Interviewer: How does a binder grip a surface that mixes greasy side chains, exposed backbone and charged loops? That is the problem posed by UPF0235 protein FJ288_00640, from unclassified Planctomycetota.

The target sequence is: MAEIVRAHAAGAVLAVKVVPGSSRERVVGPLGERLKVAVRKPAEKGAANKAVCVLVAEALGLRHGDVEVLRGRARPEKDLLIRGVSPAEALRRLLTQPAEY

The starting nanobody is: QGQLVESGGGLVQPGGSLRLSCADAGSTNAFIFKGWYRQAPGKERELVARISVLGVTEYADFVKGRFTISRDNAKSTLYLQMNSLKPEDTAMYYCAKIGGRLGGSSISYWGQGTRVTVSA

Modelled complex:
Amino acid sequence: MAEIVRAHAAGAVLAVKVVPGSSRERVVGPLGERLKVAVRKPAEKGAANKAVCVLVAEALGLRHGDVEVLRGRARPEKDLLIRGVSPAEALRRLLTQPAEY
Amino acid sequence: QGQLVESGGGLVQPGGSLRLSCADAGSTNAFIFKGWYRQAPGKERELVARISVLGVTEYADFVKGRFTISRDNAKSTLYLQMNSLKPEDTAMYYCAKIGGRLGGSSISYWGQGTRVTVSA
């Protein structure tokens, strides 16, 4: 079982690998123990960091302020803090389709 | 947005096979679930199969192992391999993508569909 999501006192930590400067923004799929994520913003001046947090928040149905880079701000392998959601719930949102309402 | 294009439908004899494809050309894509739905004339649209970004699949009971959903993440393409087709599989088949939850709601987009006809 991949350990893409881990516990944190404020919620959960999601392990990602970020591809900056992409032509499209996507949650691509698993890559080892990380979730590959592509964003249009370049790596410079934290632009990719903000873009990845926004994309992940939207993908998980969270507010943009609920996701921030905890570790790896200067490298493609990043750990994202997801506030207010348990590790189990964060993982569930990645594994199961949301209700059809 | 909703740049989903299905292909691979057609006319096939009972017991035959078809492979459906769905290209996702959308410019921004926070949607992490994709699936196939179908609608036969006079019936409601129903789930056939779905797959999460992490590869977890779900199939409708009527599939009974005959169909396999898969995705190629590099190509942003979704597939449905359909084997042992029966006349009751005749329907328009739609690709769909489904986003995350905002306030408990989800957002979905659908393709135009590809027709599958199973008849002698």

Designer: It has to cover the hydrophobic parts while giving buried polar groups hydrogen-bond partners. Every verdict on binding here, like every structure, comes from prediction rather than measurement. Numbering runs sequentially along each chain, not by an antibody scheme.

Interviewer: Each round mutates the baseline, the best nanobody so far. What does R50L+G100I do?

Designer: It ranks far worse. In CDR2, R50 hydrogen-bonds to and lies against target Q97, while G100 in CDR3 grazes target E58, A59 and G61. Leucine cannot make that bond, and isoleucine may crowd the loop, but the variant has no reliable pose to check either idea against.

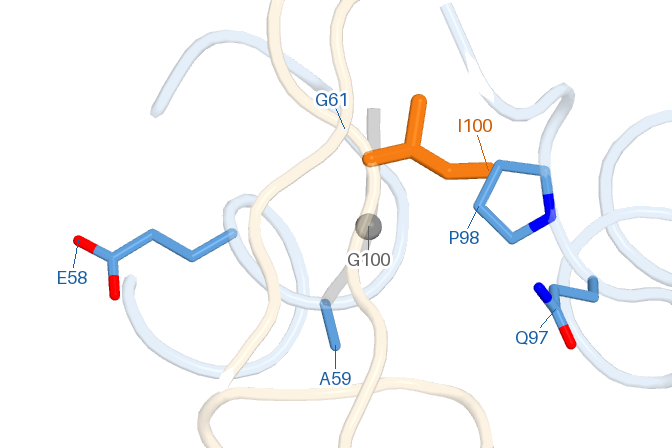
G100I is overlaid on the earlier pose near target E58, A59 and G61, with the old residue gray, the new one orange and the target blue. The close-ups each come from a single predicted structure, whose polar contacts are dashed; the text follows the consensus of the predictions, so the two can differ.

Interviewer: And I32L+G100L?

Designer: That also ranks far lower. I32 in CDR1 rests on target V27 and L94, and the new contacts are uncertain. Leucine is similarly greasy, so the cause may be its different branching at 32 or the loss of a small, flexible glycine at 100.

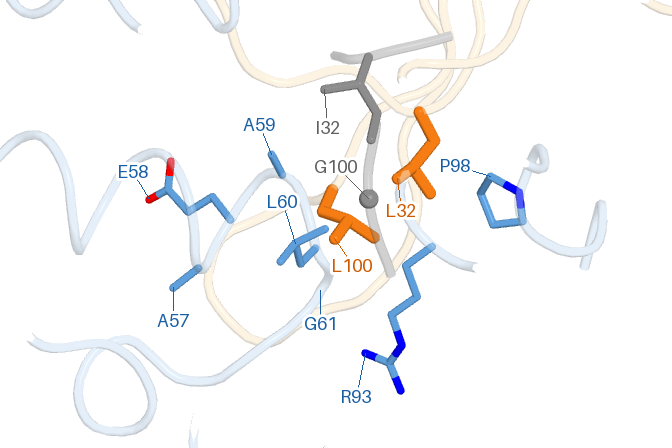
I32L+G100L is superimposed on the earlier pose beside target E58, A59 and R93.

Interviewer: How about N29E+R101W?

Designer: It is predicted to weaken binding greatly. N29 in CDR1 pairs its backbone with that of target E25, and R101 in CDR3 skims target G61 and L62. Glutamate might be repelled by E25, or tryptophan might not fit, though no dependable pose settles this.

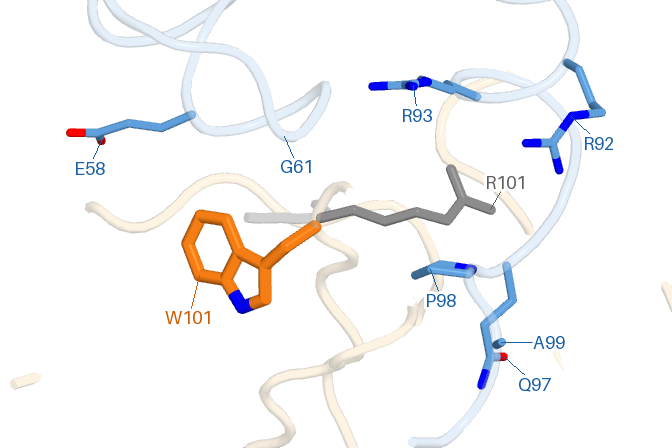
R101W is placed on the earlier pose near target E58, G61 and R93.

Interviewer: What comes of S27T+F33I, both in CDR1?

Designer: The pair ranks much worse. The backbone of S27 bonds to target R40, and F33 lies along target L95, T96, Q97 and P98. The variant cannot be placed with confidence, but isoleucine plausibly covers that stretch less well than a flat ring.

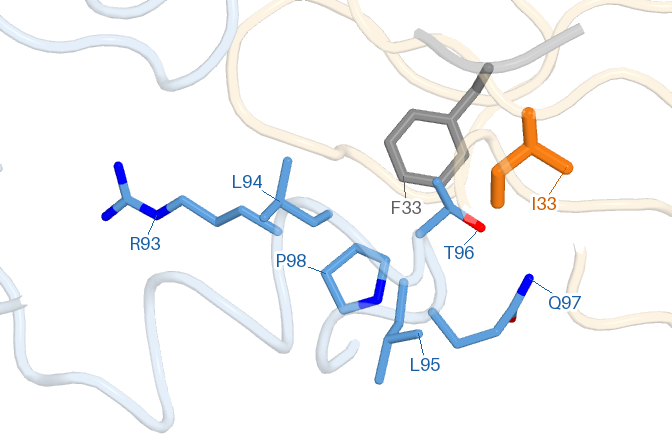
F33I is shown beside target residues R93 through P98.

Interviewer: And F33V by itself?

Designer: Predicted binding is sharply diminished, and here one mutation is responsible. Valine stays hydrophobic but probably lacks the reach to span target L95 through P98. Where it ends up is unclear.

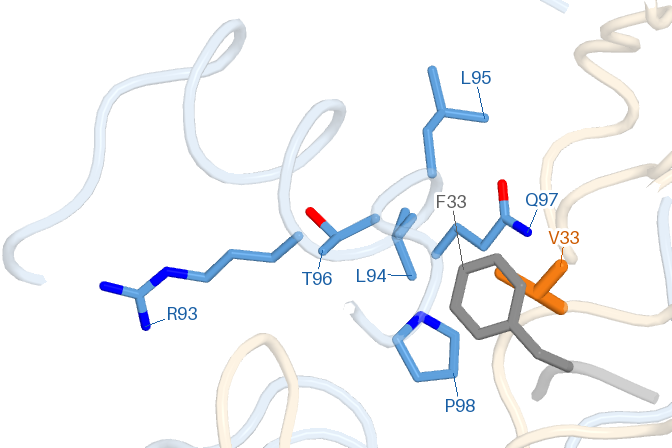
F33V appears with target L95, T96, Q97 and P98.

Interviewer: What about I32L+F33D?

Designer: It ranks far below the baseline, with no trustworthy pose. Aspartate puts a charge where the ring meets target L95, which is likely costly to bury. Leucine may also disturb the fit against target V27 and L94.

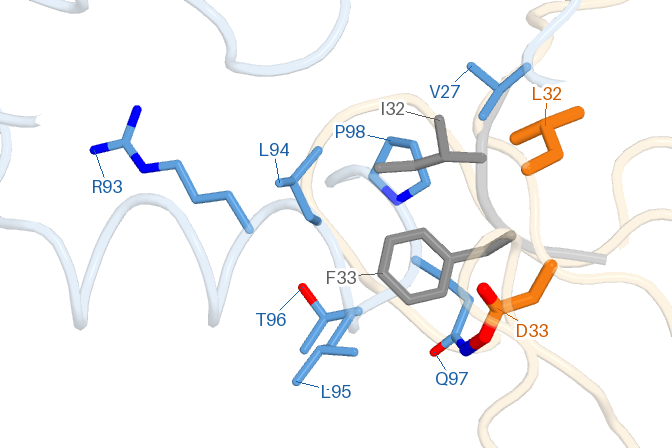
I32L+F33D is drawn with target V27, L94, L95 and Q97.

Interviewer: In CDR2, how does V53M+L54Y fare?

Designer: It is predicted to bind much worse. V53 touches target V27 and L35, while L54 sits against target P30, L94 and L95. Two larger side chains may overfill this hydrophobic patch, although their placement is unresolved.

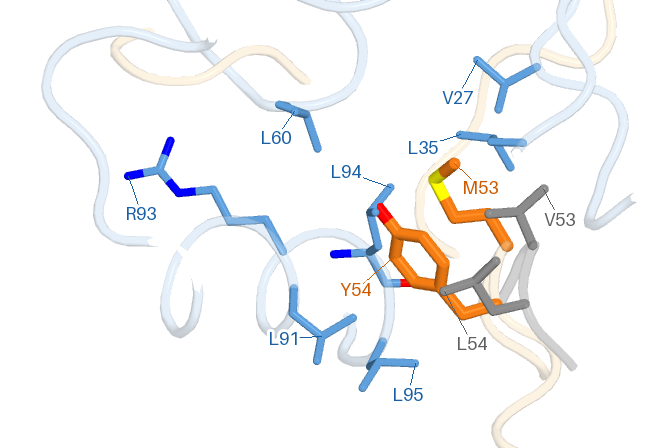
V53M+L54Y is overlaid on the earlier pose near target V27, L35, L94 and L95.

Interviewer: And N29K+I32M?

Designer: That ranks worse, again without a reliable structure. Lysine could in principle keep the backbone bond to target E25, so that contact doesn't explain the drop. Flexible methionine may settle less neatly than isoleucine on target V27 and L94.

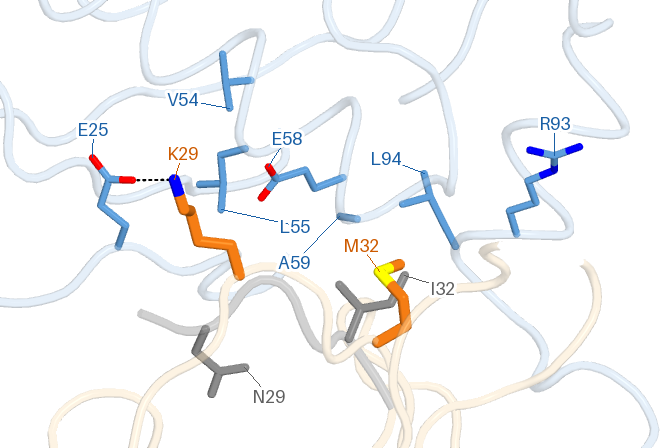
N29K+I32M is shown among target E25, E58, A59 and L94.

Interviewer: What does L54M+G104N give?

Designer: It ranks about the same, so it isn't kept. M54 preserves the contacts with target P30, L94 and L95 and reaches target I4. In CDR3, N104 brushes target Y101 where glycine has no steady partner, and binder I32 picks up target A59. Extra contacts need not mean a better design.

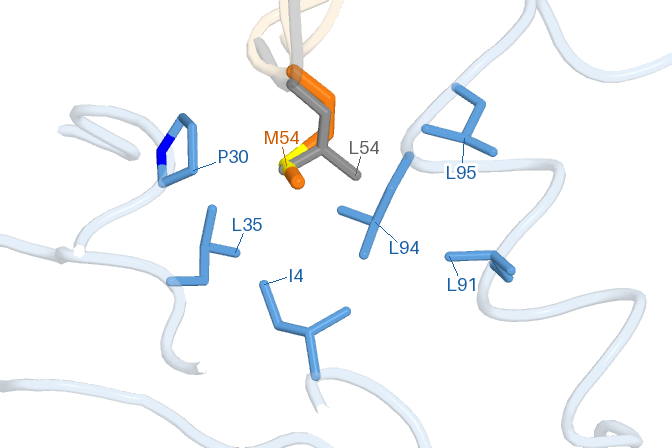
L54M appears with target I4, P30, L94 and L95.

Interviewer: How about F33S+L54Y?

Designer: This one ranks lower. Both original residues touch target L95. Serine removes most of one hydrophobic surface and tyrosine enlarges the other. Either could hurt, and the pose is too uncertain to show how.

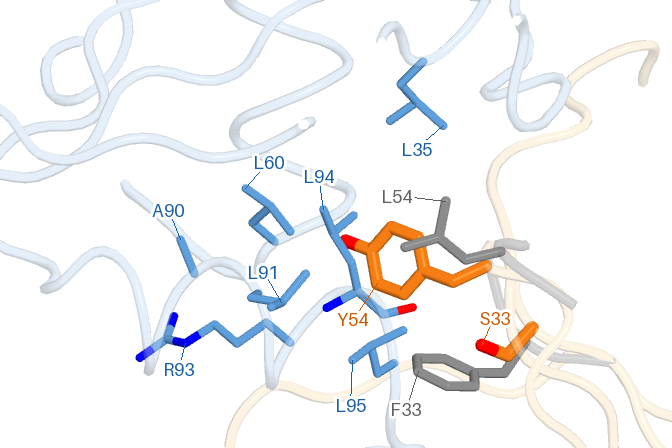
F33S+L54Y is superimposed on the earlier pose by target L35, L94 and L95.

Interviewer: And A30H+R50Y?

Designer: The pair is predicted to diminish binding severely. A30 in CDR1 nestles against E58 and A59 on a target helix, where histidine may lack room. Tyrosine may also fail to reproduce arginine's bond to target Q97. Neither new residue can be located reliably.

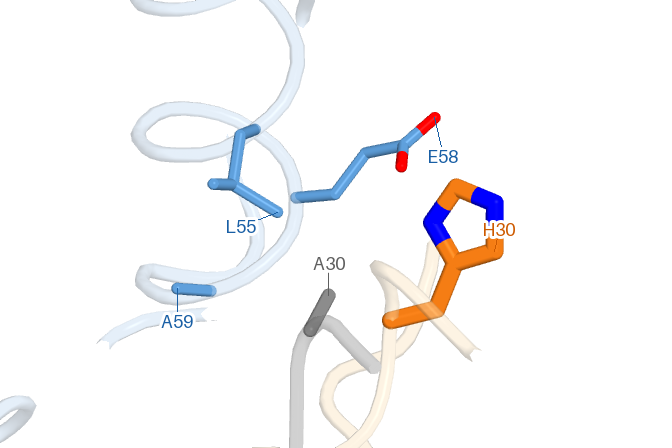
A30H is drawn beside target L55, E58 and A59.

Interviewer: What happens with F33T+L54D?

Designer: It ranks far worse and yields no convincing pose. Two hydrophobic residues around target L95 become smaller and polar, one of them charged, which probably leaves the target's leucines poorly covered.

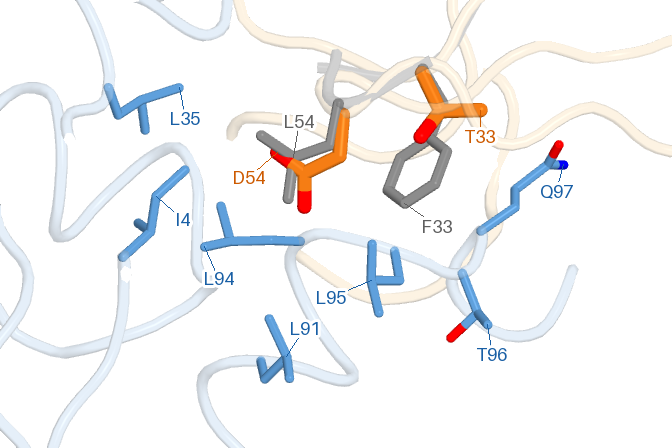
F33T+L54D is laid over the earlier pose near target L94, L95, T96 and Q97.

Interviewer: And L54I alone?

Designer: It is predicted to bind far worse. The new contacts are unknown, but size and greasiness hardly change, which points to shape. Since methionine is tolerated, branching right next to the backbone may be what fits badly against target P30, L94 and L95.

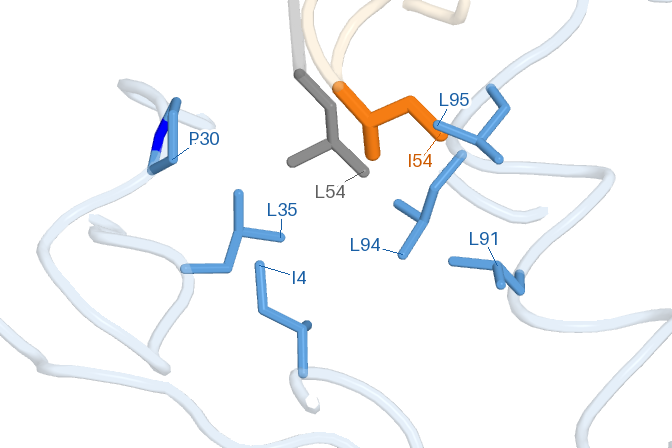
L54I is set on the earlier pose among target I4, P30, L94 and L95.

Interviewer: What does A30S do?

Designer: The ranking is essentially unchanged, and the starting design remains the baseline. Serine, like alanine, fits against target E58 and A59, presumably because it is small. Binder I32 gains contact with target A59, while R50 loses its hydrogen bond to target Q97.

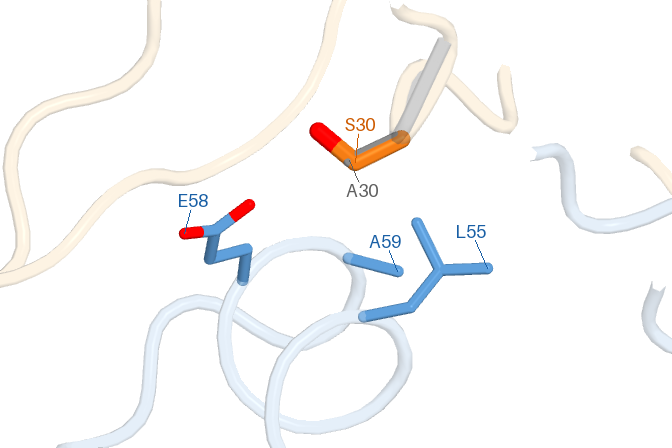
A30S is shown next to target L55, E58 and A59.

Interviewer: How does G99K, in CDR3, fare?

Designer: It ranks better and becomes the baseline. Glycine has no steady contact, and lysine only grazes target E58 and A59. Elsewhere, binder S106 gains a hydrogen bond to the backbone of target P98, and S108 gains one to target E100. S27 switches its backbone bond from target R40 to E25, and F33 lets go of target P98. Lysine may help by shaping the loop, perhaps with some attraction to E58.

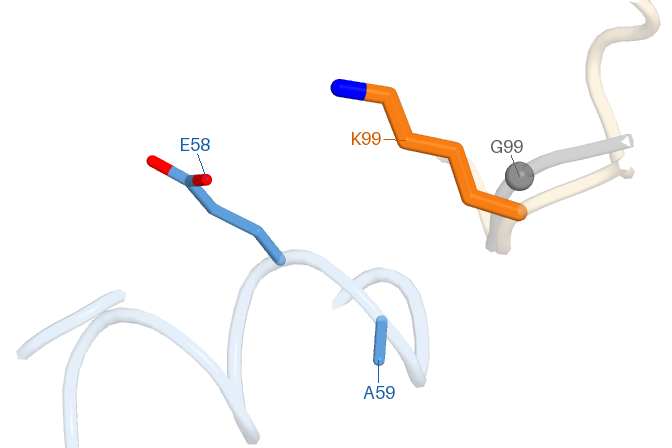
G99K appears beside target E58 and A59.

Interviewer: What about G55N+R101G?

Designer: The pair is predicted to strengthen binding and is carried forward. In CDR2, N55 meets target P30 where glycine has no stable partner, and framework R71 gains a bond to the backbone of target V28. Binder position 101 skims target G61 either way. However, I32 leaves target V27, L102 leaves target R63, and S76 loses its bond to target R26, so the contacts don't clearly explain the gain.

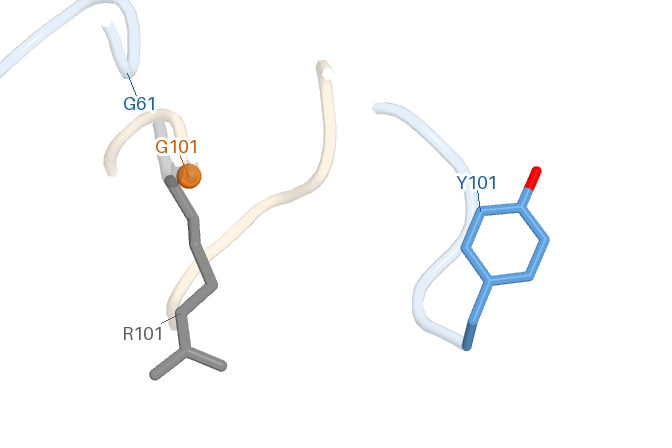
R101G is drawn with target G61 and Y101.

Interviewer: And G101R+S105Y?

Designer: That ranks higher and becomes the baseline. The restored arginine now leans on target Y101. Where S105 only brushes target P98, tyrosine lies against target A99 and Y101. Binder L102 regains target R63 and S106 pairs backbones with target A99, though N55 leaves target P30. Arginine and tyrosine both offer flat surfaces suited to an aromatic partner, so either or both may be responsible.

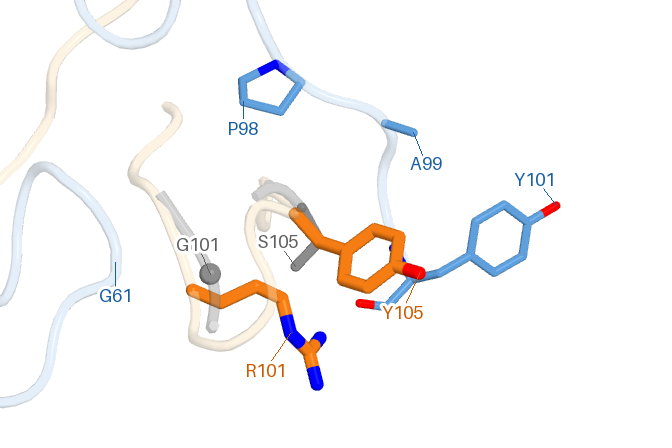
G101R+S105Y is shown with target G61, P98, A99 and Y101.

Interviewer: What does F33V do on this baseline?

Designer: It ranks far lower. Phenylalanine spans target L94 through Q97, whereas valine touches only T96. Binder I32 also loses target L94, Y105 loses target A99, and S106 loses its bond to target Q97. The ring therefore seems to support contacts well beyond its own.

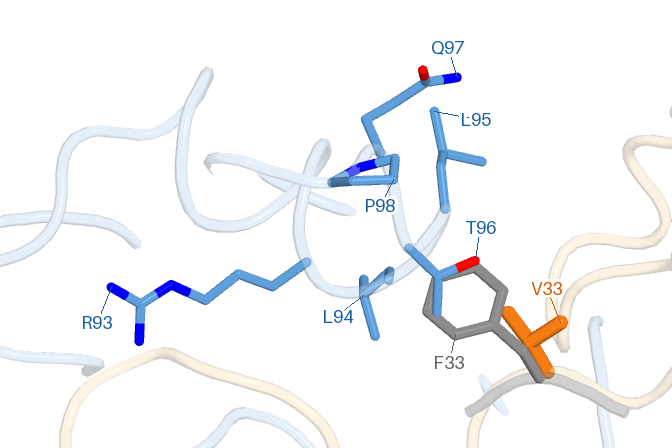
F33V appears alongside target residues R93 through P98.

Interviewer: And G104Y+S106T?

Designer: It is predicted to weaken binding greatly. S106 hydrogen-bonds with target Q97, P98 and A99, but threonine merely rests against Q97. Binder position 104 goes from grazing target R93 and P98 to grazing E100. G100 loses its backbone bond to target A59, and R101 and L102 come away from target Y101 and R63. Added bulk at either position may displace CDR3.

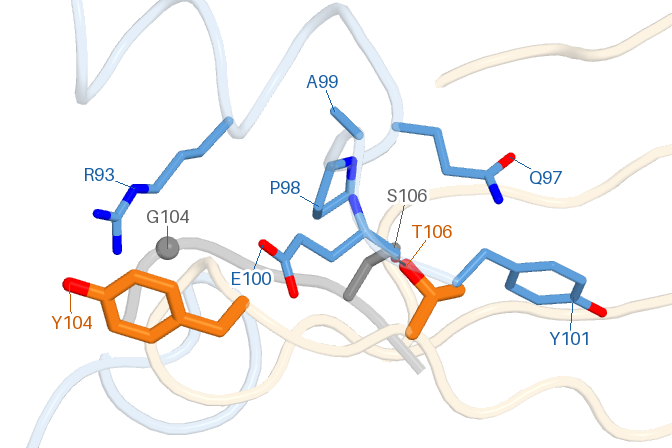
G104Y+S106T is drawn with target R93 and Q97 through Y101.

Interviewer: Which design comes out best overall?

Designer: The one carrying G55N+G99K+S105Y, with R101 restored. It ranks far better than the start, and its predicted interface is moderately confident.

Its sequence is: QGQLVESGGGLVQPGGSLRLSCADAGSTNAFIFKGWYRQAPGKERELVARISVLNVTEYADFVKGRFTISRDNAKSTLYLQMNSLKPEDTAMYYCAKIKGRLGGYSISYWGQGTRVTVSA

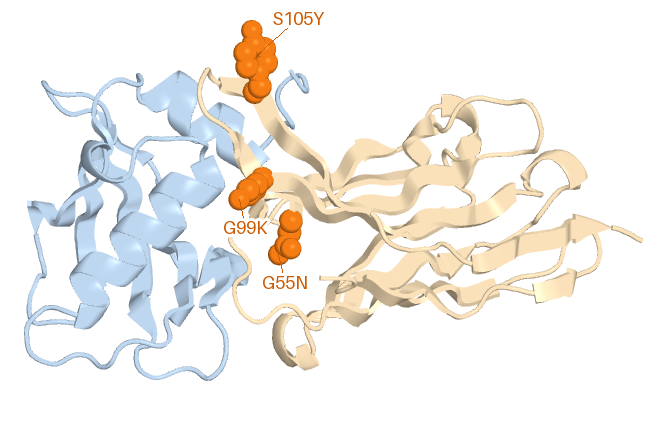
The final complex shows the target in pale blue and the binder in pale orange, with the side chains of G55N+G99K+S105Y as orange spheres.

Interviewer: So what does this target want from a binder?

Designer: The predictions favor a closely fitted hydrophobic center around target V27, L94 and L95. On the binder, that means an aromatic F33 and leucine or perhaps methionine at 54, alongside I32 and V53. Position 30 does well with a small side chain against the target helix. R50 supplies a polar partner for target Q97, while CDR1 backbone and framework R71 and N73 bond along target R24 through V28.

In CDR3, they favor lysine at 99, with R101 and Y105 together against target Y101, and serines at 106 and 108 bonding to the target's tail. They disfavor smaller residues at 33 and isoleucine at 54. Tyrosine or aspartate at 54, bulk at 30 or 100, and G104Y+S106T also look best avoided, though that evidence comes only from paired mutations.